Client: The target is a KEOPS complex Pcc1-like subunit from Halobacteria: MARAHDAVLSFSFEDERRARIVERSVRPEVGQIAGDRTTASLDREGETVTVTVSADDLVALRAGINTWSTLVSVGERADAVATGRY

The starting nanobody, numbered sequentially along its chain, is: QVQLQESGGGLVQAGGSLRLSCAASGTTFSIIGIGWYRQAPGKERELVAGILSSGTIGYADSVKSRFTISRDNAKNTVYLQMNSLKPEDTAVYYCAAITRRNLGEHYWGQGTQVTVSS

Structure prediction before any mutation:
């Protein structure tokens, strides 16, 4: 069921290859972060990765937004070093 | 609760090296990402390097090939080896972690000063 609050985080990258690397880097955490007050879904279309965060309250929503923004930022920086390790 | 304690900062000549340590304690099994940020005077805090629980490692472009992040799971410690240091690397370096908890909490260390003189 939908929770009380949603946020859609859209991250556009230079190209589709970068977006795929970011998606692969952060996808393992989707089911791991979804606690009892938040859930998240991850989708990629072309060069854009979208994270939808759903939460029971605004505090949980802000926490989810901060967490996913951090994960994506690390993943974005990983492709230059980790290319070919997948 | 996760606590982070940085060490290893100091004054170093340009071209030199330092190794920063970040010892994590508490519910460390819940950490999904840990890394280093830095903040120079008058600037915003920026991500320097990070490790995700998946094993993914990322570096800021400005430090690639010069800095190396590594992890010792037995000691719950993350290291930042900083080589070929430049005056523009001068900043307070913060260890930061994010966890799987339902609040998505971010935990910060107190910071350690790195000063690179020319």
């Amino acid at each position: 069921m939908a929770r009380a609050h949603d946020a859609v985080l859209s991250f556009s990258f230079e190209d589709e290859r970068r977006a795929r690397i970011v998606e692969r880097s952060v996808r393992p955490e989707v089911g791991q972060i979804a606690g009892d007050r938040t859930t998240a879904s991850l989708d990629r279309e072309g060069e854009t990765v979208t994270v939808t965060v759903s939460a029971d309250d605004l505090v949980a929503l802000r926490a989810g937004i901060n967490t996913w923004s951090t994960l994506v930022s690390v993943g974005e920086r990983a492709d230059a070093v980790a290319t070919g390790r997948y | 609760q996760v606590q982070l304690q940085e060490s290893g900062g100091g004054l170093v000549q340009a071209g030199g090296s330092l190794r920063l340590s970040c010892a994590a304690s508490g519910t460390t099994f819940s950490i999904i990402g840990i890394g280093w940020y830095r903040q120079a005077p008058g600037k915003e805090r920026e991500l320097v390097a990070g490790i995700l629980s998946s094993g993914t490692i990322g570096y800021a472009d400005s430090v690639k090939s010069r800095f190396t992040i590594s992890r010792d799971n037995a000691k719950n410690t993350v290291y930042l080896q900083m080589n070929s240091l430049k005056p523009e690397d001068t900043a307070v370096y913060y260890c930061a972690a994010i966890t799987r908890r339902n609040l998505g909490e971010h935990y910060w260390g107190q910071g350690t000063q790195v000063t690179v003189s020319s």

Where does it sit?

Consultant: Against the target's helical stretches around S25–E29 and A60–R77, and the nearby Q32–I33 loop. All structures and outcomes here are computed, with no assay behind them. Each candidate mutates the nanobody and is compared with the reference, the best design so far.

Client: What's the binding verdict on Y59→R in CDR2 with G104→E in CDR3?

Consultant: Unfavorable: weaker predicted binding. Y59 grazes target R77, and G104's backbone hydrogen-bonds to target T67. The candidate has no reliable docking, so repulsion between the arginines is only a guess.

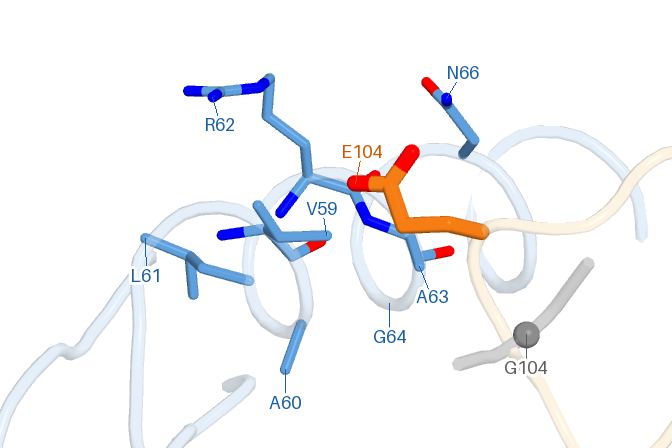
G104→E overlaid on the reference pose near target A63, G64 and N66, with the old residue gray, the new orange and the target blue. These views use one predicted model apiece and draw its polar contacts as dashes; the text goes by what most predictions agree on, which may be fewer bonds.

Client: Do N102→G and G104→R, both in CDR3, push affinity up or down?

Consultant: Down, in the prediction. N102 has no stable contact to lose, while a long, charged residue at 104 may fit poorly by target T67. With no dependable placement, the cause stays open.

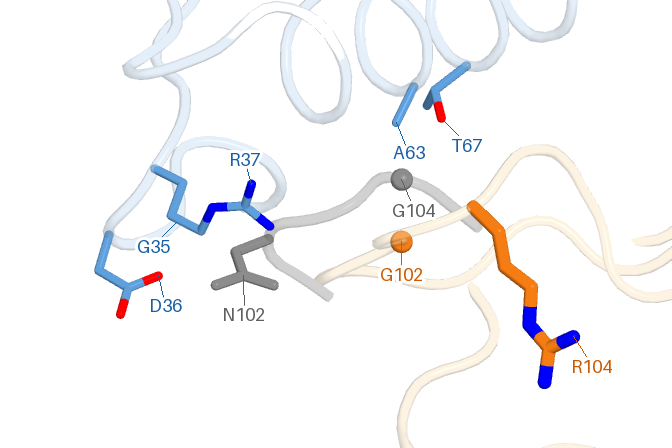
G104→R and N102→G overlaid on the reference pose near target D36, R37, A63 and T67.

Client: What's the likely effect of G58→L in CDR2 with R100→N in CDR3?

Consultant: A predicted loss, without a trustworthy complex. Leucine could crowd target V74, R77 and A78, which glycine just brushes, and asparagine may be too short to keep R100's hydrogen bond to target Q32.

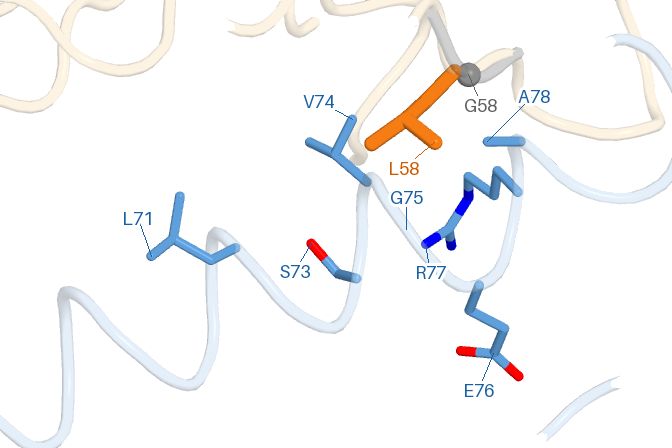
G58→L overlaid on the reference pose near target V74, R77 and A78.

Client: What's the verdict on L52→R in CDR2 with N102→F?

Consultant: Weaker predicted binding, and the docking is uncertain. L52 rests against target L71 and V74, a hydrophobic patch that probably disfavors charge. Phenylalanine's share is unknown.

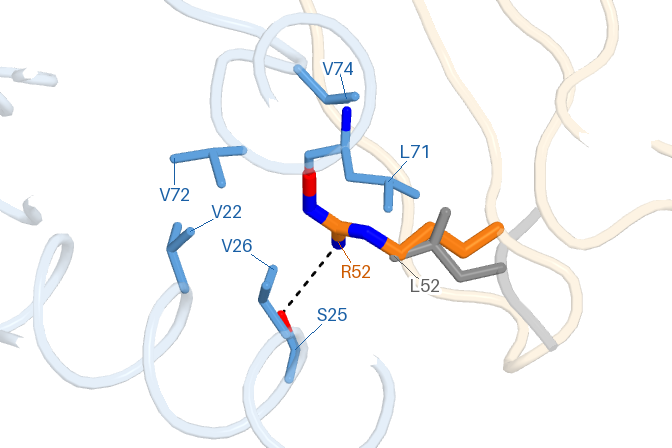
L52→R near target V26, L71 and V74.

Client: Up or down for S54→D in CDR2 with I98→V in CDR3?

Consultant: Down, as modelled. S54 touches target P28, and I98 covers target T70 and L71. Aspartate might repel nearby target E29, and valine offers less surface, but no credible arrangement emerges to check either idea.

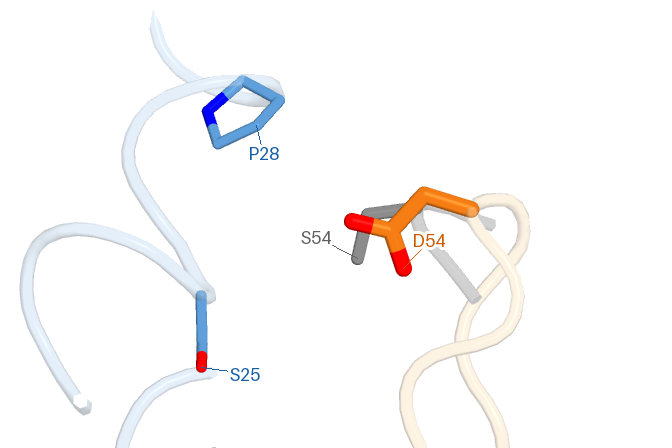
S54→D overlaid on the reference pose near target S25 and P28.

Client: What should I expect from S54→G with N102→D?

Consultant: A large predicted gain, making this the reference. Position 54 trades its contact with target P28 for a backbone hydrogen bond to target E29, perhaps because glycine lets the loop settle closer. Binder L52 also reaches E29, and G104 bonds to target A63's backbone, though two hydrophobic contacts lapse elsewhere. Position 102 still has no lasting partner.

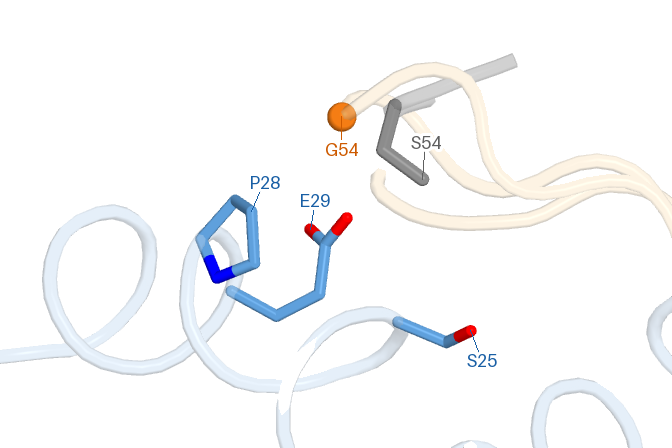
S54→G near target S25, P28 and E29.

Client: What's the verdict on T56→S in CDR2 with H106→D in CDR3?

Consultant: Much weaker predicted binding, with no convincing docking. T56 both hydrogen-bonds to and leans on target S25, while H106 skims target T70. Losing threonine's methyl or adding a charge could each be responsible.

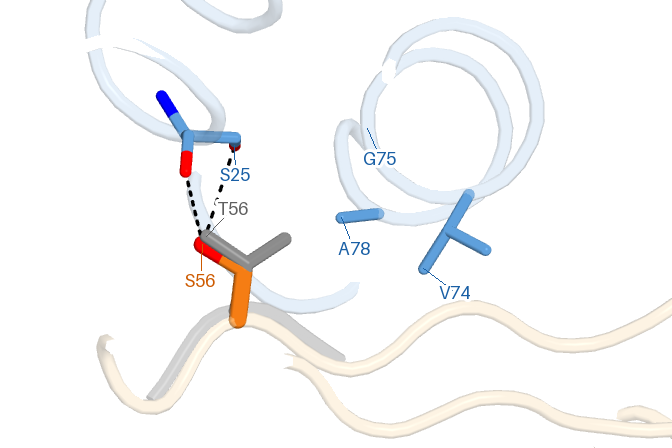
T56→S near target S25, V74 and A78.

Client: Which way do G33→S in CDR1 and D102→E move affinity?

Consultant: Up, by the prediction, so both carry forward. Unlike glycine, S33 hydrogen-bonds to target E29, a plausible source of the gain, while position 102 stays unengaged. Binder T99 picks up target I33 as binder I32 releases it, and L47 and L52 each shed a contact.

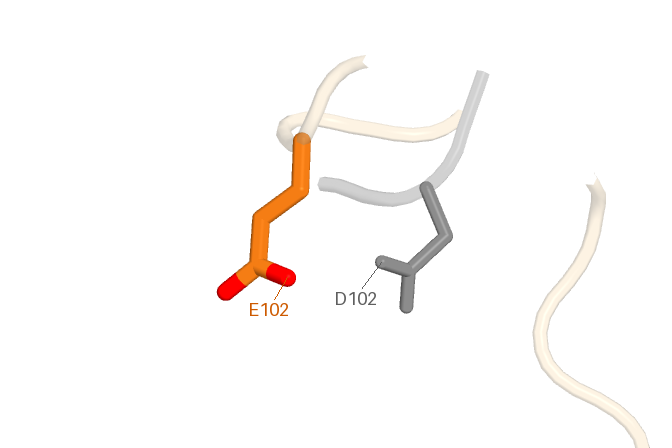
D102→E, with no target residue close enough to draw.

Client: What's the likely effect of T56→M with Y59→Q?

Consultant: A large predicted loss. Methionine still touches target S25 and reaches target T83, but lacks the hydroxyl for T56's hydrogen bond, which may matter more. Q59, like tyrosine, only grazes target R77.

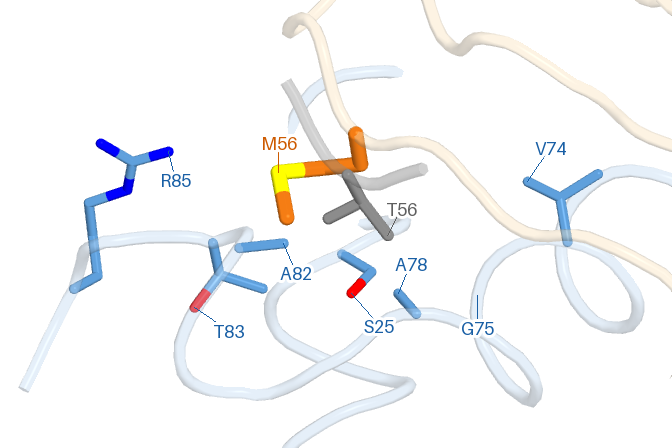
T56→M near target S25, V74 and T83.

Client: And the verdict on L103→W with E105→Y, both in CDR3?

Consultant: Indifferent: no real predicted change, so the reference stays. Tryptophan lies against target R37, which leucine merely brushes, and position 105 is unengaged either way. Extra contact need not bring a gain.

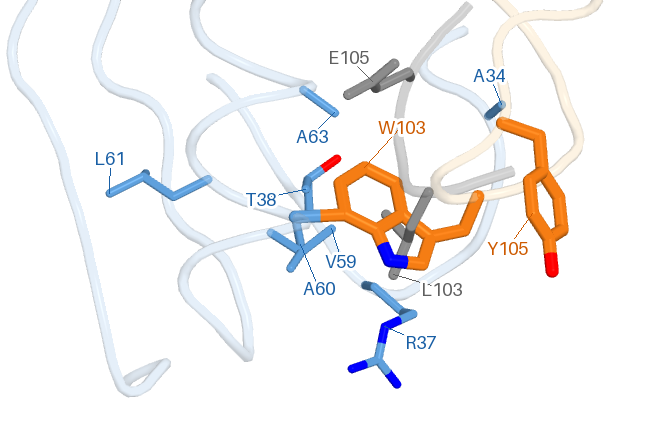
L103→W and E105→Y near target R37, A60 and A63.

Client: Do I57→P in CDR2 and R100→S raise or lower affinity?

Consultant: They lower predicted affinity. Position 57 stays marginal near target V74, as does 100 near target T67, and binder L52 even regains target L71. The contacts don't explain this loss.

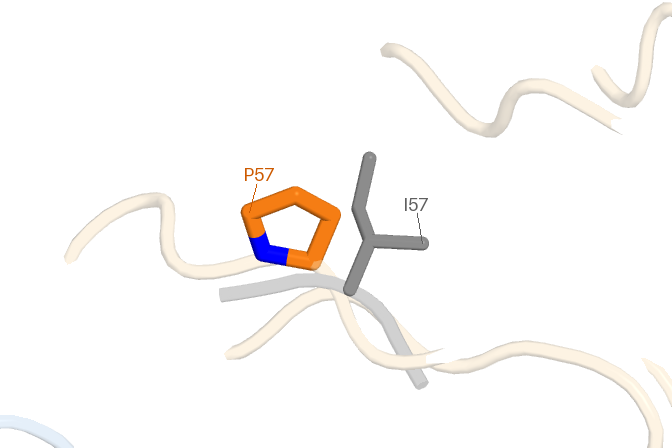
I57→P, with no target residue close enough to draw.

Client: What's likely with L52→M and Y59→E?

Consultant: A loss in modelled binding. Methionine extends leucine's contact with target V74 to S25, V26, E29 and L71, while E59 forms no salt bridge with target R77. Binder K64 and I98 gain hydrogen bonds, but T56 loses its bond to target S25, which may outweigh them.

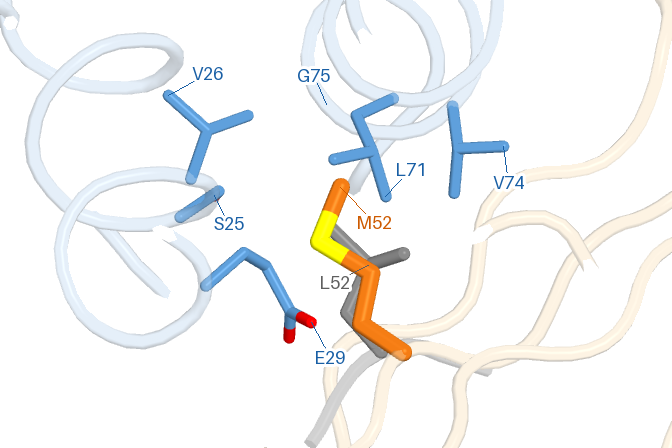
L52→M near target S25, V26, E29, L71 and V74.

Client: What's the verdict on L52→I with I98→Q?

Consultant: Strongly unfavorable in the prediction. Isoleucine keeps target V74 and adds E29 and L71, but polar Q98 retains only target T70, giving up L71. The nanobody shifts, and its S33 and S53 lose hydrogen bonds to target E29. Either mutation could drive that.

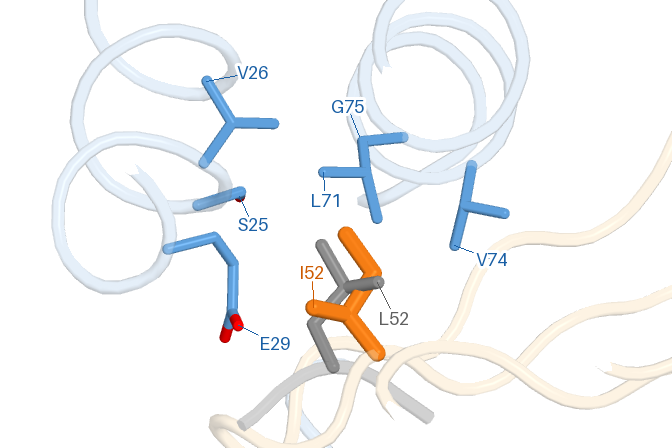
L52→I near target E29, L71 and V74.

Client: Up or down for F29→S in CDR1 with G104→Y?

Consultant: Sharply up, as computed, and this becomes the reference. G104 only skims target V59 and A63, whereas tyrosine nestles among target T38, A63, G64, T67 and W68 and hydrogen-bonds to W68. The nanobody repositions, giving up the same two bonds to target E29, while its I32 and L47 regain target L71 and V74. Binder position 29 stays unengaged, so the ring filling a hollow is the likelier explanation, though it isn't isolated.

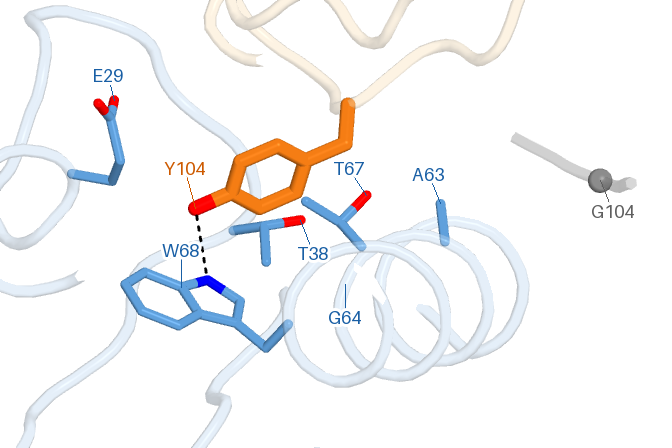
G104→Y near target T38, A63, G64, T67 and W68, with the old binder overlaid on the new pose.

Client: What's the likely effect of I57→T with R100→H?

Consultant: A predicted loss. R100 now forms a salt bridge with target D36 and hydrogen-bonds to the backbones of target G31 and T38. Histidine, shorter and mostly neutral, keeps only the contact with target I33, which probably explains the drop. Position 57 remains peripheral.

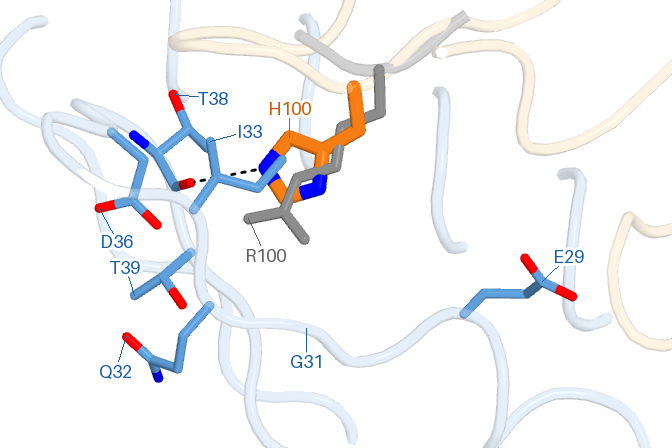
R100→H near target G31, I33, D36 and T38.

Client: What's the verdict on L52→K with Y59→T?

Consultant: Much weaker predicted binding, with no reliable placement. Lysine would bring charge to target L71 and V74, where leucine sits. Threonine might also disturb Y59's backbone hydrogen bond with target R77.

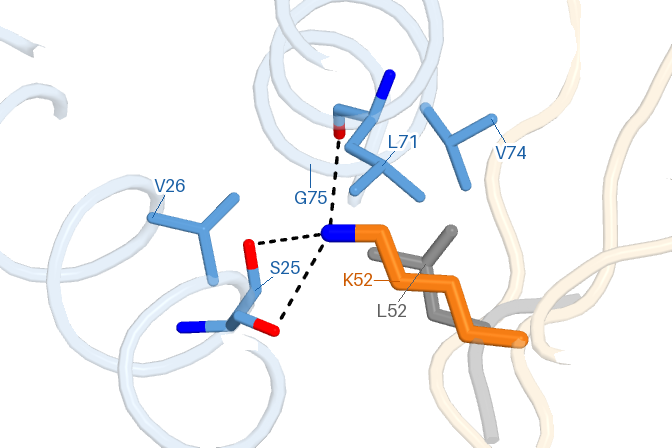
L52→K near target V26, L71 and V74.

Client: Which design is best overall?

Consultant: The one combining F29→S, G33→S, S54→G, N102→E and G104→Y, predicted to bind far better than the start: QVQLQESGGGLVQAGGSLRLSCAASGTTSSIISIGWYRQAPGKERELVAGILSGGTIGYADSVKSRFTISRDNAKNTVYLQMNSLKPEDTAVYYCAAITRRELYEHYWGQGTQVTVSS

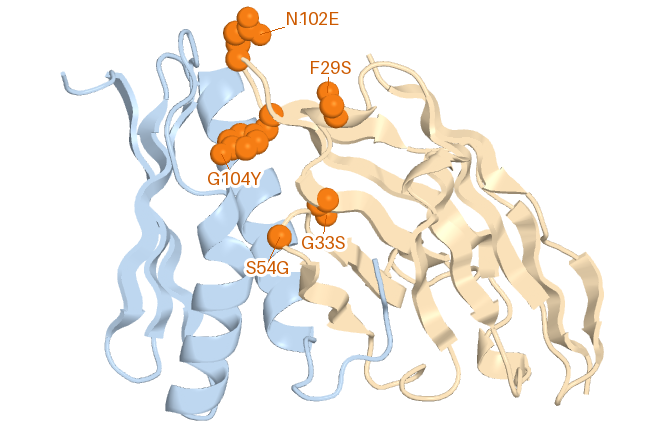
The final complex, target pale blue and nanobody pale orange, with side chains differing from the start as orange spheres.

Client: So what does this target want?

Consultant: The predictions favor tyrosine at binder 104, filling the space by target A63, T67 and W68, and arginine at 100, reaching target D36 and nearby backbone. They favor hydrophobic I32, L47 and L52 over target L71 and V74, with I98 against T67 and T70. Around these, binder S53 hydrogen-bonds to target E29, T56 to S25 and H106 to T67, while the backbones of Y59 and E102 bond to R77 and R37. Glycine appears to suit 54.

They disfavor charge at binder 52 or 104, shortening R100, and replacing T56, Y59 or I98. Since mutations come in pairs, those cautions are inferences, and more contacts alone don't guarantee better predicted binding.